# Fitting an antibody to a Salmonella beta strand repeat

The surface this antibody Fv covers is a set of beta strands bearing valines, leucines and a glutamate, bordered by loops rich in glycine, serine and aspartate. It belongs to an autotransporter-associated beta strand repeat-containing protein from Salmonella enterica.

Target: MVKSGDDVLTLSGANSYSGGSLISGGTLVATNVEALGTGDVTNNAVLELNTGGTFDNAISGSGQVVKSGDETLTLSGANSYTGGTLISG

Starting design: VH: QVQLVQSGAEVKKPGASVKVSCKAFGYTFTDFSIHWVRQAPGQGLEWVGWINPRYGITNYAQKFQGRVTMTRDTSISTAYMELSRLRSDDTAVYYCARFGYSDEDQDIWGQGTMVTVSS VL: DIQMTQSPSSVSASVGDRVTIACRASESILFLLNWYQQRPGKAPQLLIYAANTLESGVPSRFSGSGSGTDFTLTINSLQPEDFATYYCQQDFNFPYTFGGGTKLEIK

Predicted complex (target, then binder):
Amino acid sequence: MVKSGDDVLTLSGANSYSGGSLISGGTLVATNVEALGTGDVTNNAVLELNTGGTFDNAISGSGQVVKSGDETLTLSGANSYTGGTLISG
Amino acid sequence: QVQLVQSGAEVKKPGASVKVSCKAFGYTFTDFSIHWVRQAPGQGLEWVGWINPRYGITNYAQKFQGRVTMTRDTSISTAYMELSRLRSDDTAVYYCARFGYSDEDQDIWGQGTMVTVSS
Amino acid sequence: DIQMTQSPSSVSASVGDRVTIACRASESILFLLNWYQQRPGKAPQLLIYAANTLESGVPSRFSGSGSGTDFTLTINSLQPEDFATYYCQQDFNFPYTFGGGTKLEIK
Repeated sequence: MVKSGDDVLTLSGANSYSGGSLISGGTLVATNVEALGTGDVTNNAVLELNTGGTFDNAISGSGQVVKSGDETLTLSGANSYTGGTLISG
Repeated sequence: QVQLVQSGAEVKKPGASVKVSCKAFGYTFTDFSIHWVRQAPGQGLEWVGWINPRYGITNYAQKFQGRVTMTRDTSISTAYMELSRLRSDDTAVYYCARFGYSDEDQDIWGQGTMVTVSS
Repeated sequence: DIQMTQSPSSVSASVGDRVTIACRASESILFLLNWYQQRPGKAPQLLIYAANTLESGVPSRFSGSGSGTDFTLTINSLQPEDFATYYCQQDFNFPYTFGGGTKLEIK
């Protein structure tokens, strides 16, 4: 899956997609820990995780990860992203 | 009508700062990021930076790091770009833009703001 | 930063001609390449995104191709309104760098 453009895209369902994800523009909001399937995530823009539970996809890229919402989230993947993490919940 | 409307032209001396505004109309301001792009007279387009208005997250081209600050005021749907320690080669038209790639999420540019830096 | 090299820097052509403009990225940008048209005194306007997808309202005489690092814009049967400057831009990773531009002039 490739997300580009400046818009906010919200994914709320569990997905079984295994080919990975690229976020190159705007914001992708996941409201489910399985919203980005099982493949690696390259985030070069903004990935917002508005959910609790365990997000186990490996996250890489230069973009920022945002944790939102009140629920506790664990990042368990082999993460290498460089854009930093913002907690807003 | 979706549009971006920028503040008027500025004339500045070297060493000063300029702050350009970009007001969004016709869409939910926090649903789209804003880019700033400049064009010196007779020259090409140069990406300056980007702001996510939802959280105020920014990314600046390395050339402007330390001199540019991008902010927003979500209560009036307005983004700002401030460029400090101006020099004559900062003379350019400064555009704000929302990059979109569909009928619903169209690519929209402001009208441009001419900033002239002269001594 | 990803460098975008655009060629030629200018081209003279006649109405009805076919023109091809090249854009090369310094590293792979997949298909995340956009083409803009800019008329004098105006803001840029998007023509093509994702390498080969025409923006709504853009005439079919415009087409884009390429992936990875090498991309082209082709204008078939030039019209008087096509005489403008064309820029490529990548949106794979920040900064969203532009090519140097190609000025298309009437011969």

All structures and binding changes here are computed predictions, not laboratory measurements. Antibody residues are labelled VH or VL and numbered sequentially along each chain.

## 1. VL F92I/N93I

In CDR-L3, VL F92 rests on target L22 and makes a backbone hydrogen bond to target N44. VL N93 touches target N44 and hydrogen-bonds to target S62.

All told, this mutant is predicted to bind more strongly than the starting design, and it becomes the current lead. The isoleucines keep every contact except the bond to S62. Branched hydrocarbon may suit this patch, though either mutation could be responsible.

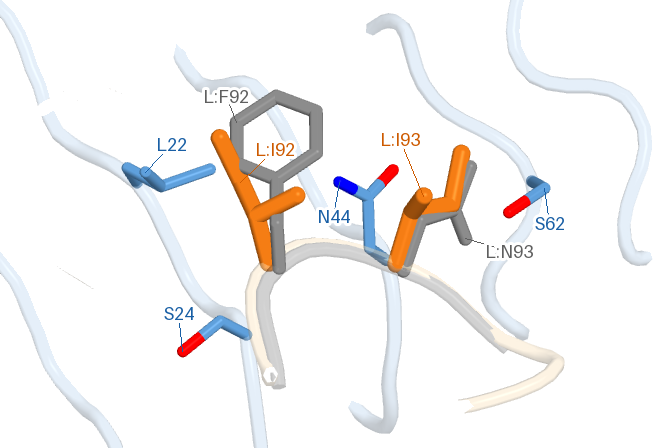
VL F92I/N93I beside target L22, N44 and S62, with old side chains gray, new ones orange and target residues blue. Throughout, dashed lines are the polar contacts of just the one model drawn; the text goes by what most predictions agree on, which may be fewer bonds.

## 2. VH S33M and VL F94S/Y96S

VH S33 lies against target D6, bonded backbone to backbone. VL F94 grazes target N44 and A45, and VL Y96 hydrogen-bonds to the backbone of target S24.

Predicted binding deteriorates versus the current lead. The methionine reaches target G25 and G26, but VL S96 and VL D91 both lack the former bonds to S24. Added bulk probably cannot repay that loss.

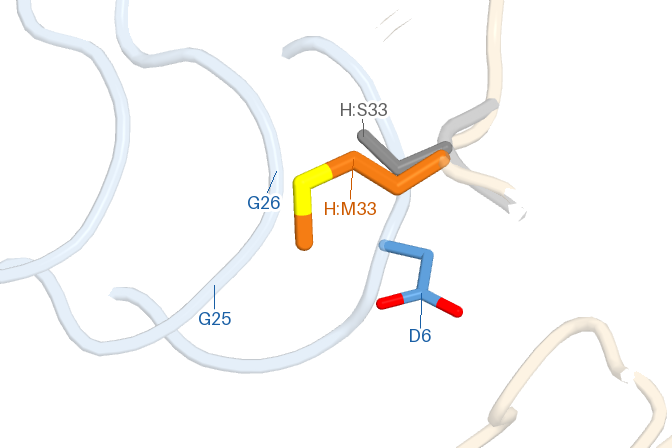
VH S33M beside target D6, G25 and G26.

## 3. VH F32R/Y55W/F99R/D105Y

VH F32 covers target D6 and D7, VH F99 makes backbone bonds to D6, and VH D105 sits near the like-charged D7. VH Y55 hydrogen-bonds to target E48 and touches V66, L86 and S88.

With these mutations, modelled binding comes out weaker. VH R99 gains a salt bridge to target D6, the tryptophan trades target L86 for S68, and VH Y105 finds no stable partner. Charge pairing apparently is not enough, perhaps because arginines are costly to bury.

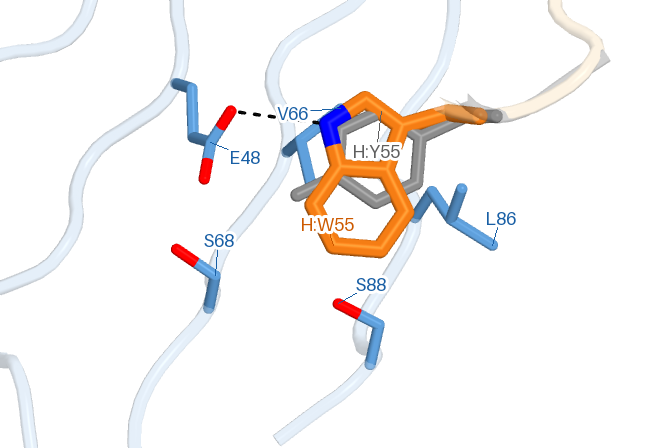
VH Y55W among target E48, V66, S68, L86 and S88.

## 4. VH S33K/Y55K/Y101T

VH S33 contacts target D6, VH Y55 bonds to target E48, and VH Y101 lies over target S4 and G5.

This mutant is predicted to bind far more weakly. No reliable bound arrangement emerges, so contacts cannot explain why. Losing two aromatic surfaces may outweigh any attraction between lysines and target acids.

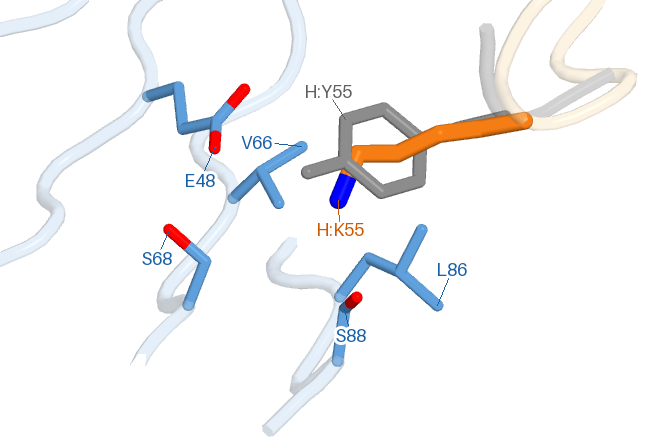
VH Y55K laid onto the current lead's pose, near target E48, V66 and L86.

## 5. VH S33A/Y55H/D105N and VL E55Y

VH S33 touches target D6, VH Y55 spans target E48, V66, L86 and S88, and VH D105 faces target D7. VL E55 has no lasting contact.

Computed binding improves, and all four mutations carry forward. The alanine preserves the D6 contacts, the histidine keeps the E48 bond and V66 contact, and VL Y55 stays unengaged. VH N105 now rests against D7. Relief of charge repulsion is a plausible cause, though it is not isolated.

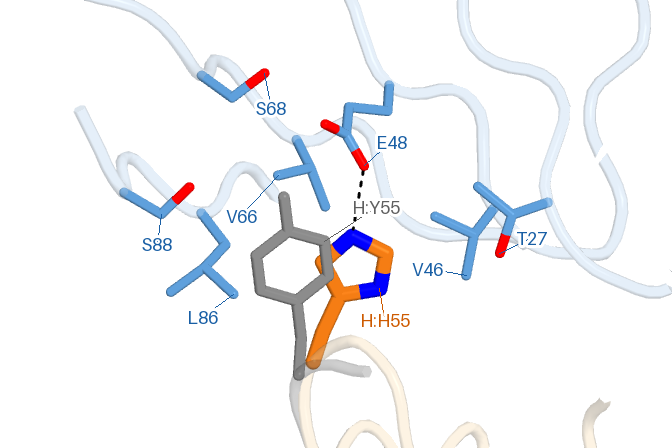
VH Y55H near target E48, V66, L86 and S88.

## 6. VH F32L/A33S and VL F94I

VH F32 leans on target D6 and D7, VH A33 on D6, and VL F94 brushes target N44 and A45.

Here predicted binding comes out far weaker than for the current lead, with no trustworthy pose to interpret. Serine has already served at VH 33, so suspicion falls on the missing aromatic rings.

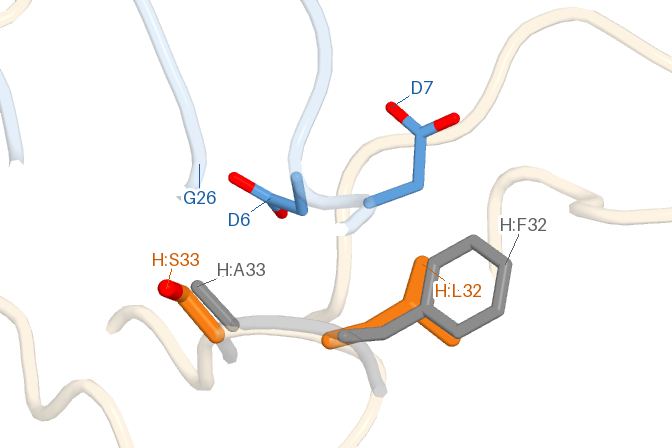
VH F32L/A33S with target D6, D7 and G26.

## 7. VH A33G/H55Y and VL F94I

VH A33 touches target D6, VH H55 engages target E48 and V66, and VL F94 skims target N44 and A45.

Overall, the mutant is expected to bind more weakly. The tyrosine regains target L86 and S88, but glycine keeps only the backbone bond to D6, and VL I94 loses touch. Those losses may outweigh the gain.

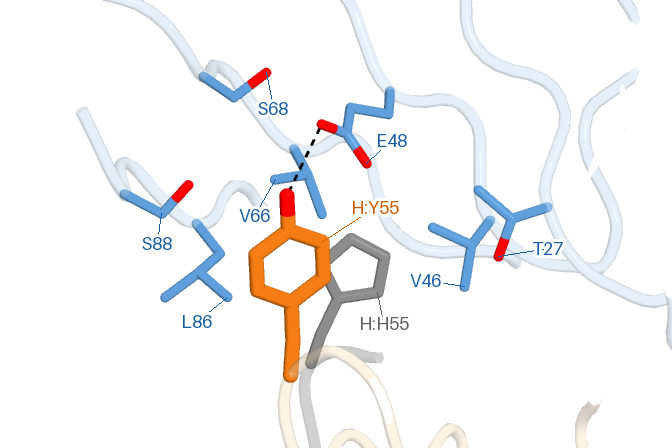
VH H55Y near target E48, V66, L86 and S88.

## 8. VH D31N/H35P and VL L32V

VH D31 pairs backbones with target V8, VH H35 hydrogen-bonds to target D6, and VL L32 meets target V2.

Modelled binding deteriorates sharply, leaving no dependable pose. Proline is a reasonable suspect, since it cannot supply histidine's hydrogen bond and may distort the antibody backbone.

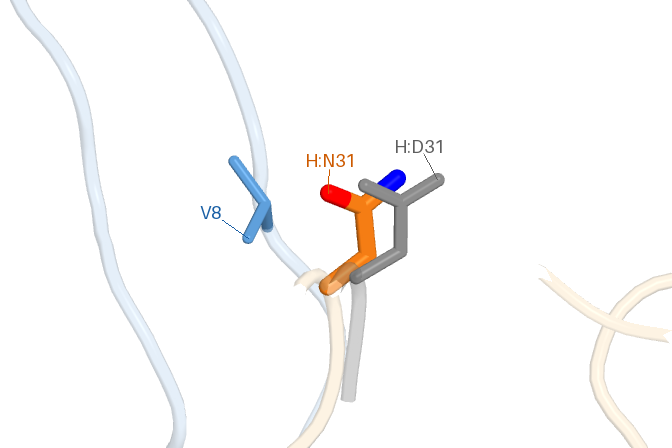
VH D31N laid onto the current lead's pose, beside target V8.

## 9. VH A33S/P53T/D107T

VH A33 sits against target D6, while VH P53 and VH D107 make no consistent target contact.

With this set, predicted binding comes out stronger, giving a new lead. The serine keeps the D6 contacts, and neither threonine engages the target. VH N52 replaces VH I57 against target V46. The contacts do not clearly explain the gain, which may reflect altered loop shape.

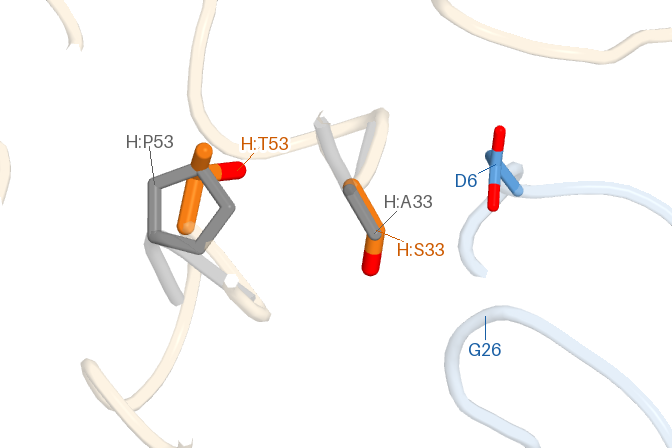
VH A33S/P53T with target D6 and G26.

## 10. VH S33A/F99I and VL F94L

VH S33 and VH F99 make backbone bonds to target D6, and VL F94 now rests on target A45.

All told, this mutant is predicted to bind far more weakly. The D6 bonds survive and VH W50 adds another, but VL L94 leaves A45 and only grazes target N44. Alanine has been tolerated at VH 33, so one or both phenylalanines probably help shape the interface.

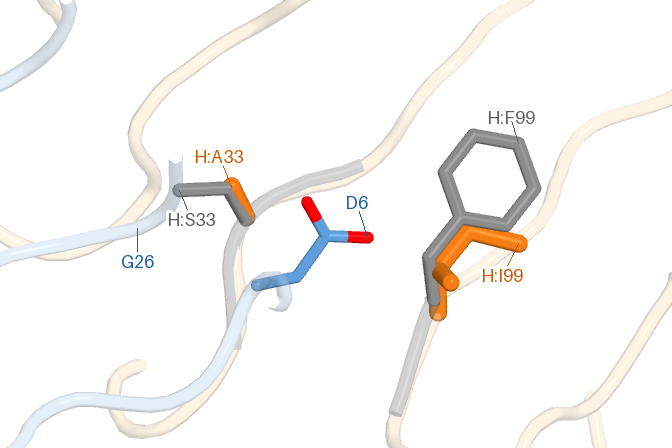
VH S33A/F99I beside target D6 and G26.

## 11. VH H55Y and VL L30I/I92Y

VH H55 contacts target E48 and V66. VL L30 brushes target L22, while VL I92 rests on it and bonds to target N44.

Computed binding holds steady, and the current lead stays. VH Y55 reaches target L86 and S88 as VH I57 releases L86, and the VL contacts change little. These sites seem to tolerate alternatives that preserve their hydrogen bonds.

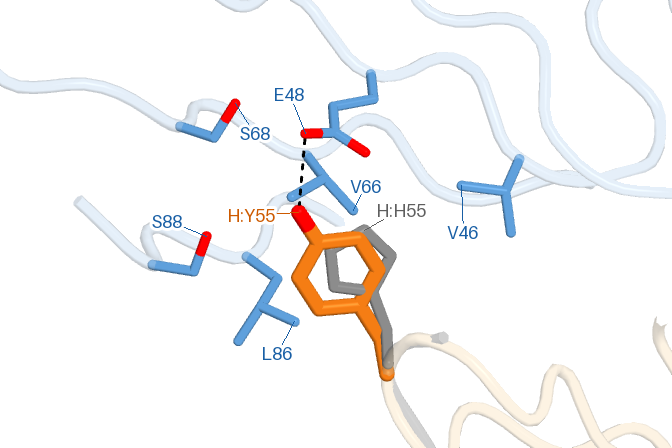
VH H55Y among target E48, V66, L86 and S88.

## 12. VH F32Y and VL L32K/Y96L

VH F32 covers target D6 and D7, VL L32 touches target V2, and VL Y96 bonds to target S24.

With these changes, expected binding comes out weaker. VH Y32 keeps its contacts, the lysine exchanges V2 for hydrogen bonds to target S4 and S24, and VL L96 disengages. The new polar contacts probably do not replace what is lost.

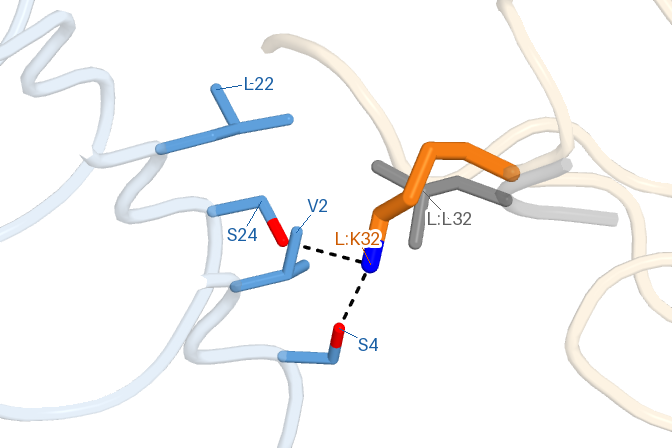
VL L32K beside target V2, S4, L22 and S24.

## 13. VL L32F/D91A

VL L32 lies against target V2, and VL D91 makes a backbone bond to target S24.

This mutant is modelled to bind more weakly. The bond persists and the new ring spreads across target V2, L22 and S24, but VL F31 loses V2. The ring may crowd its neighbour, or the aspartate may support CDR-L3.

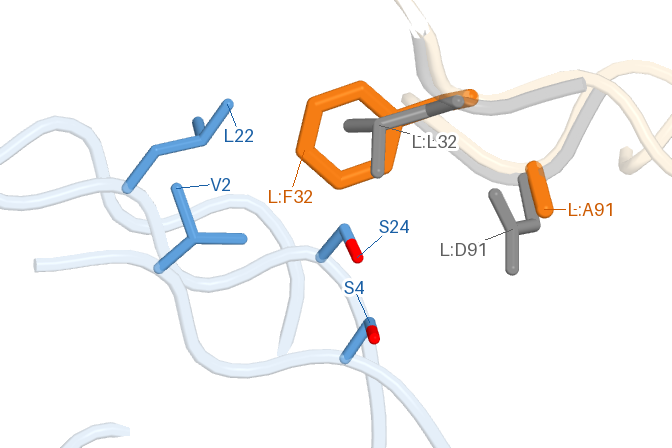
VL L32F/D91A beside target V2, S4, L22 and S24.

## 14. VH S33I/N105D

VH S33 touches target D6, and VH N105 touches target D7.

Predicted binding deteriorates greatly versus the current lead. The isoleucine extends to target G26, and the aspartate again puts negative charge beside D7. Crowding and repulsion may both contribute.

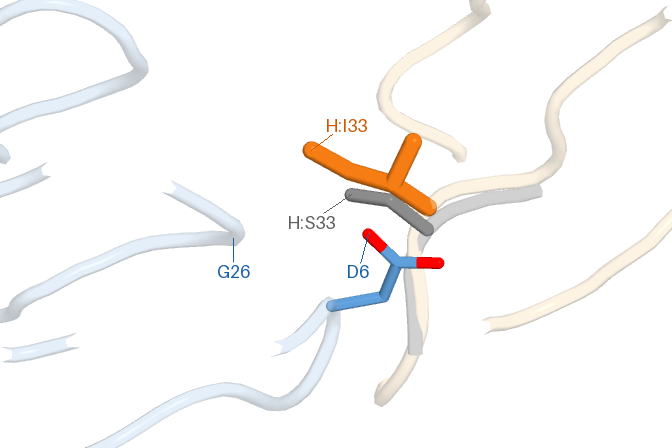
VH S33I beside target D6 and G26.

## 15. VH D31M/R54N/F99S and VL I92Q

VH D31 and VH F99 make backbone bonds to target V8 and D6 respectively. VH R54 touches V8 and forms a salt bridge with target E48. VL I92 contacts target L22 and N44.

Modelled binding comes out far weaker. The backbone bonds remain and the methionine settles against V8, but the salt bridge disappears and VL Q92 leaves L22. Either loss, or removal of the VH F99 ring, could explain the drop.

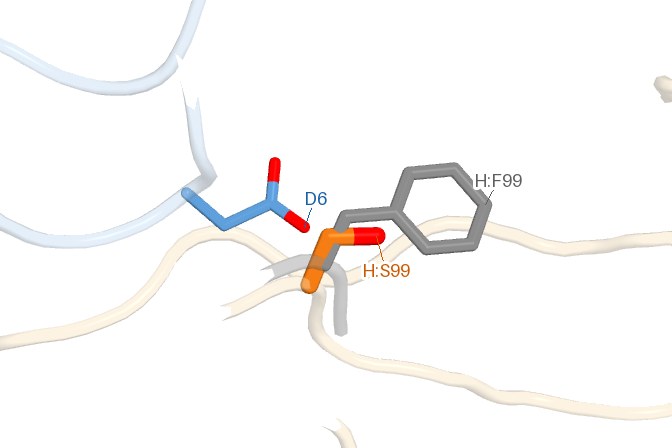
VH F99S beside target D6.

## What the target wants

Mutant 9 is the best overall, with predicted binding far stronger than at the start. It carries VH P53T/Y55H/D105N/D107T and VL E55Y/F92I/N93I, with VH 33 back to serine.

Final design: VH: QVQLVQSGAEVKKPGASVKVSCKAFGYTFTDFSIHWVRQAPGQGLEWVGWINTRHGITNYAQKFQGRVTMTRDTSISTAYMELSRLRSDDTAVYYCARFGYSDENQTIWGQGTMVTVSS VL: DIQMTQSPSSVSASVGDRVTIACRASESILFLLNWYQQRPGKAPQLLIYAANTLYSGVPSRFSGSGSGTDFTLTINSLQPEDFATYYCQQDIIFPYTFGGGTKLEIK

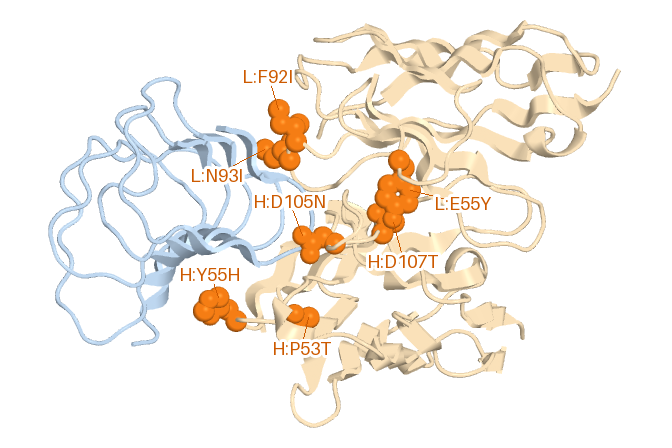
The final complex, with the target pale blue, the antibody pale orange and side chains that differ from the start as orange spheres.

Because mutations arrive in groups, single-position preferences are inferences. Around target D6 and D7, the predictions favor serine or alanine at VH 33, a hydrogen-bonding VH H35, phenylalanines at VH 32 and 99, and neutral asparagine at VH 105. At target E48, they favor the positive VH R54 beside a hydrogen-bonding histidine or tyrosine at VH 55.

Against target V2, L22 and A45, they favor hydrophobic side chains: leucine at VL 32, isoleucine or tyrosine at VL 92, and phenylalanine at VL 94. VL Y96 supplies a hydrogen bond to the target S24 backbone.

The predictions argue against bulk at VH 33, negative charge beside target D7, and giving up the rings at VH 99, VL 94 or VL 96, even when new contacts appear elsewhere.